The target was a stress-response A/B barrel domain-containing protein from an unclassified member of the Parcubacteria group, possibly a single domain of it: MIIHVALFKWRSEAAPATIEKLINDIRGLKNKIPQIVDIYVGENFSKWAKEYTHAVVVTTRSREDLDAYRAHSDHKPIADLCDSLEADSIGFDFES

The starting binder was a 112-residue nanobody: EVQLVESGGGLVQAGGSLRLSCVASGIIIGEHIMAWYRQPPGNERDWVATILDDLILYADSVKGRFTVSRDNAKNTLYLQMNSLEPEDTATYYCWDYNTFIWGQGTLVTVSS

Modelled complex:
């Protein structure tokens, strides 16, 4: 099982409503991209996350399936919007 | 029936300027997240700029040279391109994030 983790710190100019739409769109990829086993998206409630407020966790059966997820036509515009609205992000992939 | 129609492309000398237009129908452009993308010959589409509400974001490669604007009364998105370089040669696409609809594209060729 491949575990893909992304943590986000958003630009101050990004409105909360825009972030909520983005988060819902990411959550909806589960229904569009068959290579996703599970997807979890949420707002941080821990005090140890520094300034990162949101996390995305995607699970796939293989690295090939993770690559297919990243290359998917429904994923790219969402990823581009994340990249444009983030102040910083951390990506962390591992096998479990 | 959402449609996005780009225009304003053409041949321009390096250092020159062009203004692209994207006329929308079937949506209210000011209520959507709109973007410009470009596809250089033989390459994938690259993000250029996004406009949502009062926030406008640019790719590093175009920042300071390109300006996005919109005219809500005409339901039109604009891309003003200044100080054009040969590397800006591409087909430029208007994109509506909310409907996942692309325009047909308009070709920009920048000659040295």
């Amino acid at each position: 099982m491949i575990i893909h983790v992304a943590l986000f710190k958003w630009r101050s100019e990004a409105a909360p409503a825009t972030i909520e739409k983005l988060i819902n769109d990411i959550r909806g990829l589960k229904n569009k991209i068959p290579q996703i086993v599970d997807i979890y998206v949420g707002e941080n409630f821990s005090k140890w996350a520094k300034e990162y407020t949101h996390a995305v966790v995607v699970t796939t059966r293989s690295r090939e399936d993770l690559d297919a997820y990243r290359a998917h036509s429904d994923h790219k515009p969402i990823a581009d919007l994340c990249d444009s609205l983030e102040a910083d992000s951390i990506g962390f992939d591992f096998e479990s | 029936e959402v449609q996005l129609v780009e225009s304003g492309g053409g041949l321009v000398q390096a250092g020159g300027s062009l203004r692209l237009s994207c006329v929308a129908s079937g949506i209210i452009i000011g209520e959507h997240i709109m973007a410009w993308y470009r596809q250089p010959p033989g390459n994938e589409r690259d993000w250029v700029a996004t406009i949502l509400d009062d926030l406008i974001l640019y790719a590093d490669s175009v920042k300071g040279r390109f300006t996005v604007s919109r005219d809500n009364a005409k339901n039109t998105l604009y891309l003003q391109m200044n100080s054009l370089e040969p590397e800006d040669t591409a087909t430029y696409y208007c994109w509506d994030y909310n409907t996942f609809i692309w325009g047909q594209g308009t070709l920009v060729t920048v000659s040295s």

The site was a mostly helical surface formed by two stretches of the target, Arg11 to Asp25 and Asp74 to Leu85. Binder Ile33 and Tyr97 met the hydrophobic target residue Leu81, while binder Tyr37 and Tyr97 hydrogen-bonded to target Asp80 and Asp25, respectively. Residues are numbered sequentially along each chain, without an antibody scheme.

All structures and outcomes were computed, so statements about binding describe predicted interface quality and were never tested experimentally. Each step was compared with the baseline, the best design up to that point.

## Step 1: T50R

T50R, in CDR2, was predicted to destabilize the complex severely. Thr50 had only grazed target Leu81, and with arginine the binder could not be placed reliably. The long, charged side chain may have lacked room beside that leucine.

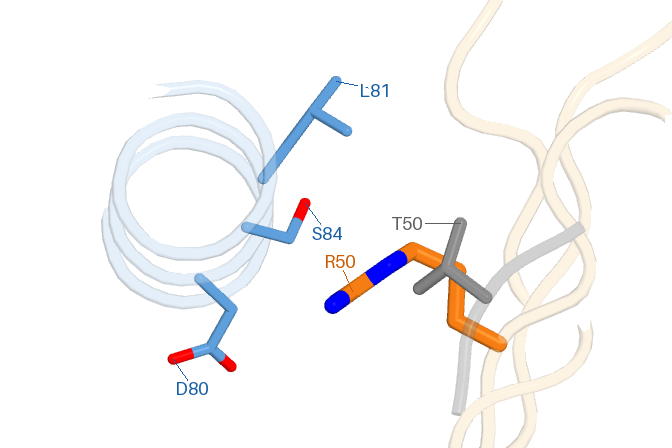
T50R near target Asp80, Leu81 and Ser84, with the old side chain in gray, the new in orange and target residues in blue. Dashes in these pictures mark polar contacts in a single prediction; the text follows the consensus of the predictions, so the two can differ.

## Step 2: I33L

The CDR1 change I33L was expected to hurt greatly. Ile33 had rested against target Leu81, whereas leucine gave no dependable model of the complex. Since the two are similar in size and hydrophobicity, their different branching probably mattered.

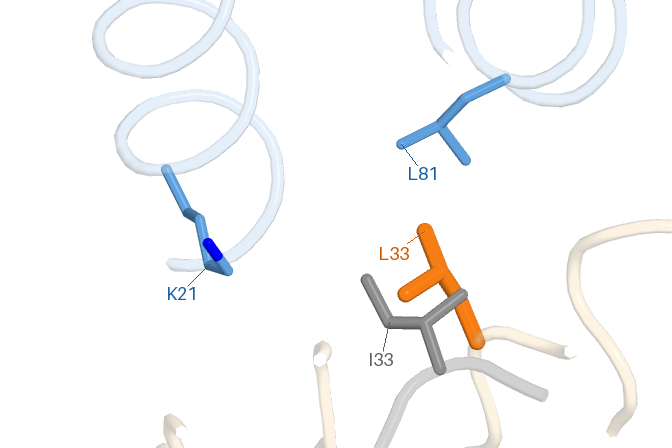
I33L beside target Lys21 and Leu81.

## Step 3: F100V

A large destabilization was predicted for F100V, in CDR3. The phenyl ring had lain against target Asp74, and without it the binding arrangement became uncertain. Valine may have been too short to cover the same surface.

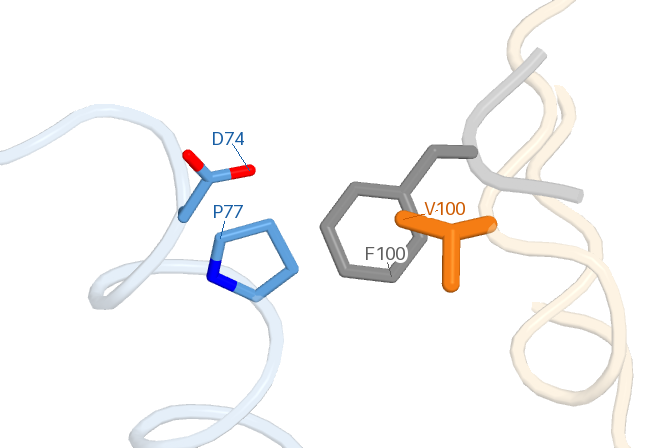
F100V with target Asp74 and Pro77.

## Step 4: L55F

L55F, in CDR2, was expected to hurt substantially. Leu55 had contacted Glu13 in a target loop, but the variant found no convincing position on the target. A rigid ring perhaps fitted this edge of the site poorly.

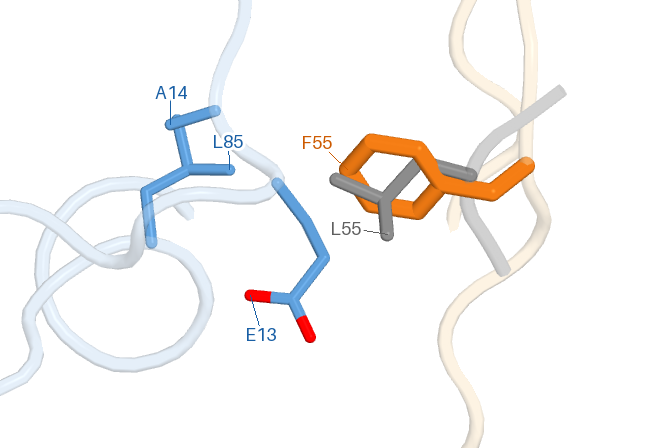
L55F near target Glu13, Ala14 and Leu85.

## Step 5: L55Y

L55Y was predicted to be strongly destabilizing. No trustworthy model showed what replaced the leucine's contact with target Glu13. A hydroxyl can in principle hydrogen-bond to glutamate, but it did not rescue an aromatic ring here.

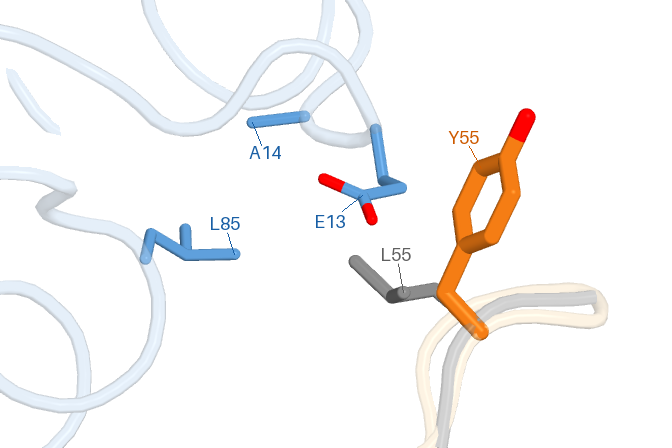
L55Y laid onto the baseline pose, with target Glu13, Ala14 and Leu85.

## Step 6: I33G

I33G was expected to hurt, though less than I33L. Glycine removed the side chain that had met target Leu81, leaving the binder's placement unresolved. Lost packing was a plausible cause, but the contacts did not explain why leucine fared worse.

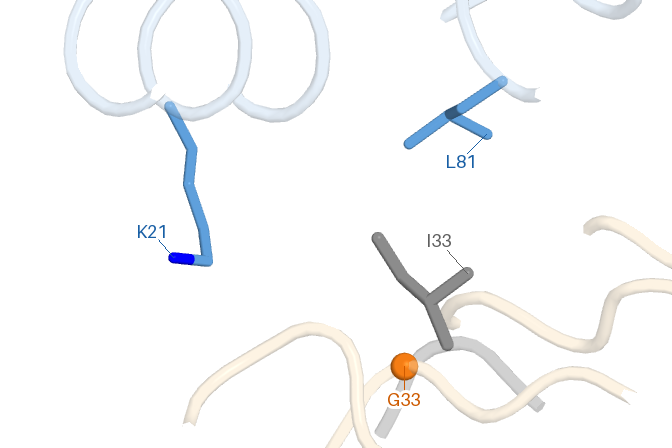
I33G beside target Lys21 and Leu81.

## Step 7: L55S

For L55S, the prediction was a marked destabilization. Small, polar serine replaced the leucine that had touched target Glu13, and no reliable complex emerged. With both larger and smaller residues disfavored, leucine's particular shape appeared to suit this baseline.

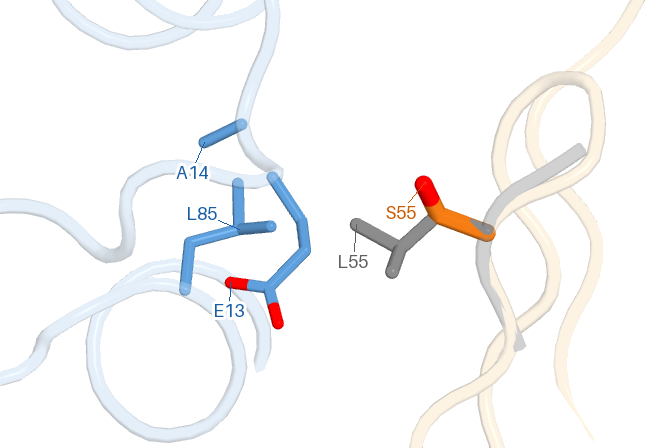
L55S superimposed on the baseline pose, with target Glu13, Ala14 and Leu85.

## Step 8: L52G + F100Y

Together, L52G + F100Y were expected to hurt badly, leaving the starting design as the baseline. Binder Leu52 had contacted target Thr18, and Phe100 target Asp74; the variant's contacts could not be established. Glycine may have loosened CDR2, or the added hydroxyl may have crowded the interface, but their effects could not be separated.

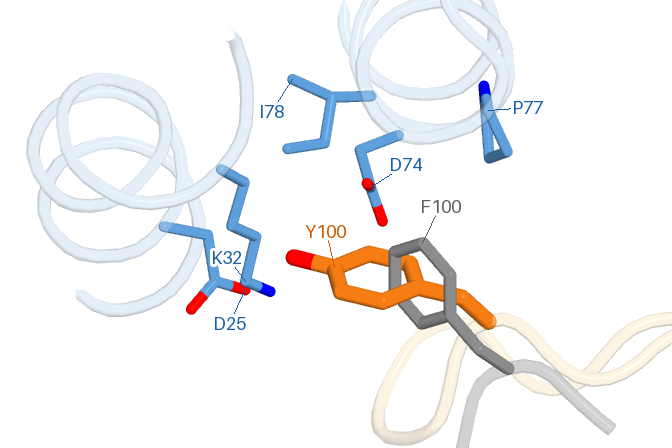
F100Y among target Asp25, Lys32, Asp74, Pro77 and Ile78.

## Step 9: I33W + N98D

I33W + N98D was predicted to stabilize the complex and became the baseline. Where Ile33 had reached only target Leu81, the broad indole of Trp33 also covered Thr18, Lys21 and Leu22, bridging both stretches of the site. In CDR3, Asp98 turned a marginal contact with target Lys21 into a salt bridge, although it lay near the like charge of target Asp25.

Elsewhere, binder Tyr37 gained target Lys76 and Pro77, and binder Leu52 shifted from Thr18 to Leu81. Binder Trp47 and Leu55 lost their contacts with Ser84 and Glu13, respectively. Wider packing and charge pairing could both have contributed, since neither change was made alone.

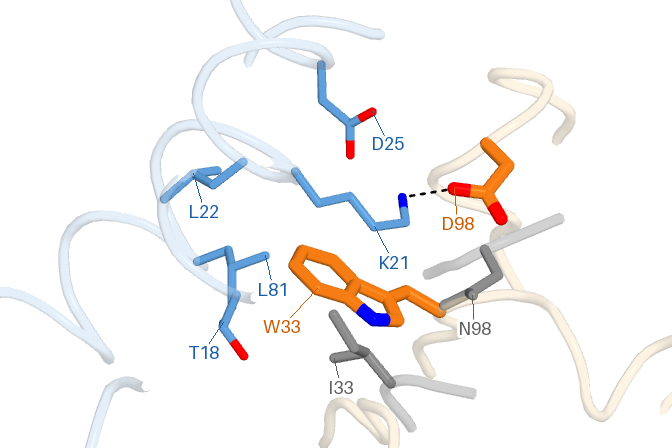
I33W + N98D with target Thr18, Lys21, Leu22, Asp25 and Leu81.

## Step 10: W33A + F100S

W33A + F100S was predicted to destabilize the new baseline severely. Trp33 had bridged the site, and Phe100 by then lay against target Leu29, Lys32, Asp74 and Ile78. With both rings removed, the binder had no well-defined placement. Loss of buried nonpolar surface was the likely reason, with each change's share unknown.

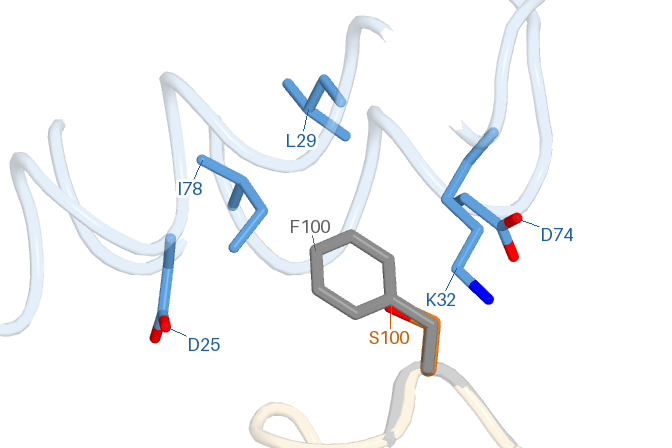
F100S laid onto the baseline pose, with target Asp25, Leu29, Lys32, Asp74 and Ile78.

## Step 11: L57H

The CDR2 change L57H was expected to hurt considerably. Leu57 had only brushed target Leu81, Ser84 and Leu85, yet histidine left no credible model of the complex. A polar ring may have suited the two leucines poorly, although such light contacts hardly explained so large an effect.

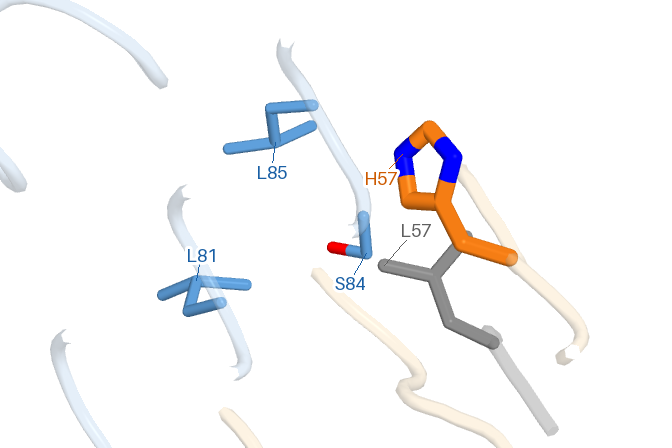
L57H near target Leu81, Ser84 and Leu85.

## Step 12: T99L

T99L, in CDR3, left predicted stability about the same and was not kept. Threonine and leucine both merely skimmed target Lys32, so the added hydrophobic bulk probably found little to bury. New contacts elsewhere, from binder Trp47 and Leu57 to target Ser84 and from binder Leu52 to Leu85, brought no evident benefit.

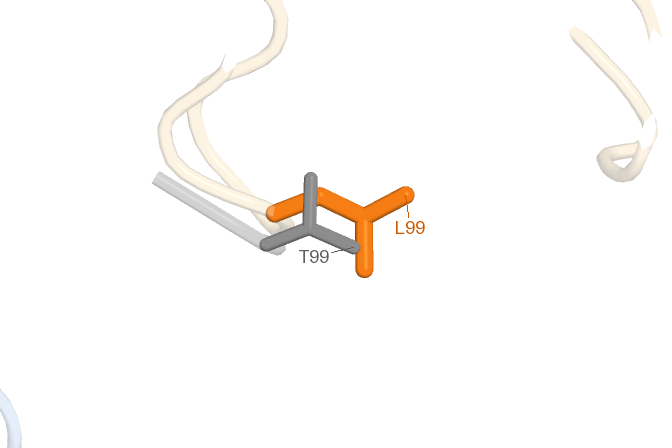
T99L, with no target residue near enough to be drawn.

## Step 13: D98F

D98F was expected neither to help nor to hurt, and Asp98 stayed. Phenylalanine packed against target Lys21 in place of the salt bridge and removed the like-charge pairing with Asp25. Contacts also shifted elsewhere: binder Trp33 lost target Leu22, for example, while binder Leu57 gained Ser84 and Leu85. Lysine offers both a charged tip and a nonpolar stem, so the two ways of engaging it may have been comparable.

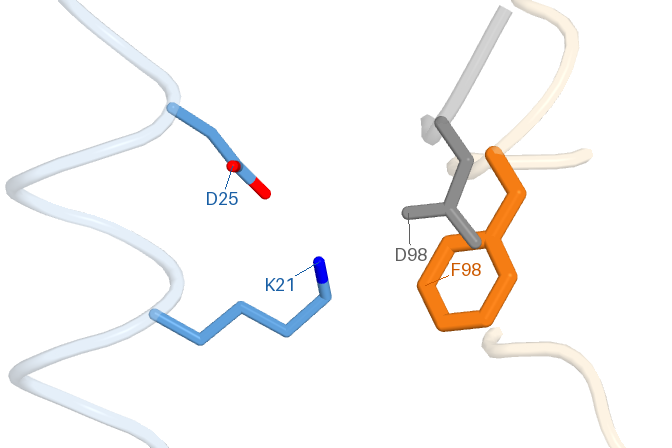
D98F beside target Lys21 and Asp25.

## Step 14: L52V

L52V was expected to help and was carried forward. Valine preserved the contact with target Leu81, while neighboring binder Asp53 gained a hydrogen bond to target Thr18, and binder Trp47 and Leu57 met Ser84. Binder Tyr37, Trp95 and Tyr97 lost contacts with target Lys76, Asp74 and Pro77, respectively. The shorter side chain may have let CDR2 settle more closely onto the site.

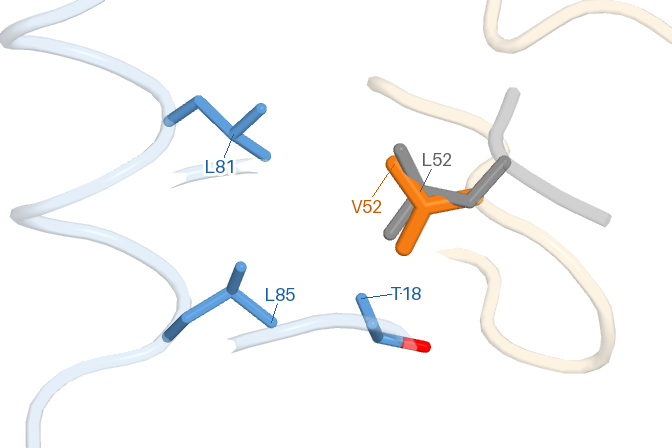
L52V with target Thr18, Leu81 and Leu85.

## Step 15: T50H

T50H was predicted to stabilize the complex and joined the baseline. Threonine had scarcely reached target Leu81, whereas histidine packed against Asp80, Leu81 and Ser84 and hydrogen-bonded to the serine. Its compact, polar ring seemed to fill a gap that arginine could not use, although arginine had been tried on an earlier baseline.

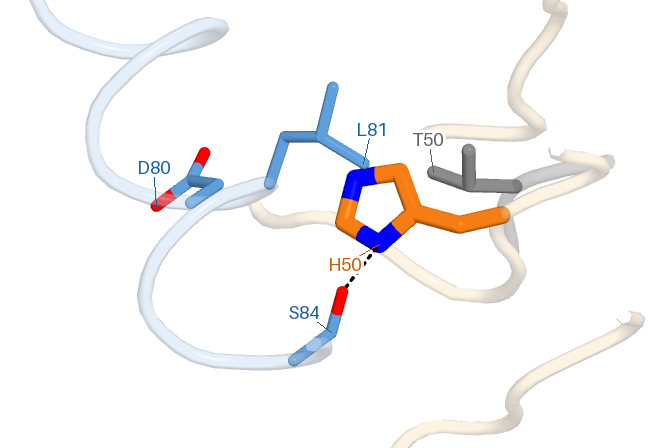
T50H with target Asp80, Leu81 and Ser84.

## Step 16: T99S

The prediction for T99S was essentially neutral, so Thr99 remained. Neither residue made a persistent target contact. Binder Leu57 gained target Arg11, while binder Tyr97 lost Leu22 and Phe100 lost Lys32. As with leucine, the result suggested that this side chain contributed little to the interface.

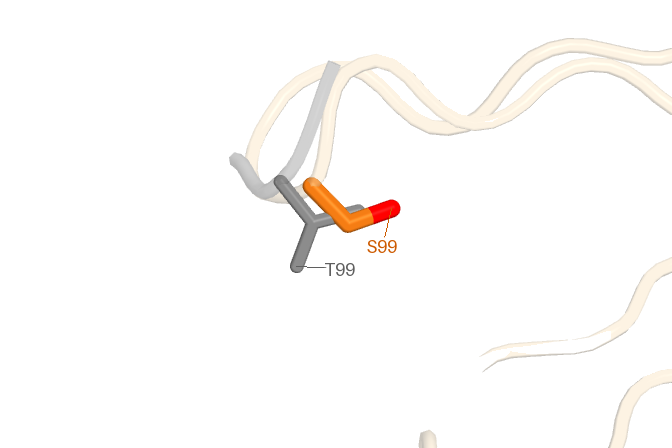
T99S, with no target residue within drawing distance.

## The final design and the target's preferences

The best design came from step 15 and carried I33W + T50H + L52V + N98D. Its interface was modelled with confidence, and its complex was predicted to be far more stable than the starting one.

Its sequence was: EVQLVESGGGLVQAGGSLRLSCVASGIIIGEHWMAWYRQPPGNERDWVAHIVDDLILYADSVKGRFTVSRDNAKNTLYLQMNSLEPEDTATYYCWDYDTFIWGQGTLVTVSS

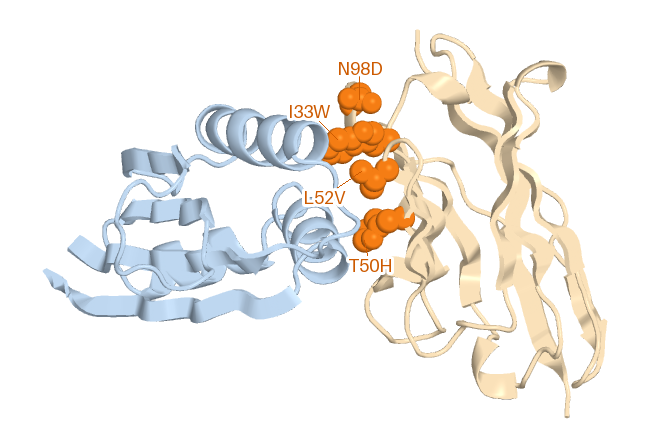
The final complex, with the target in pale blue, the binder in pale orange and side chains that differ from the start as orange spheres.

The predictions favored an aromatic binder surface over target Leu22, Pro77, Ile78 and Leu81. Binder Trp33 and Tyr97 spanned both stretches of the site, Phe100 covered Ile78 and its neighbors, and Trp95 and Trp102 met Pro77. Around this core, they favored polar groups with partners: binder Tyr37 with target Asp80, His50 with Ser84, Asp53 with Thr18, and Tyr97 with Asp25. Binder Trp47 added packing at Asp80 and Ser84.

In CDR2, the preferred aliphatic residues were valine at 52 and leucine at 55 and 57. Position 98 accepted either aspartate or phenylalanine against target Lys21, and position 99 tolerated both replacements tried. The predictions argued against arginine at 50, leucine or glycine at 33, valine at 100, histidine at 57, and phenylalanine, tyrosine or serine at 55.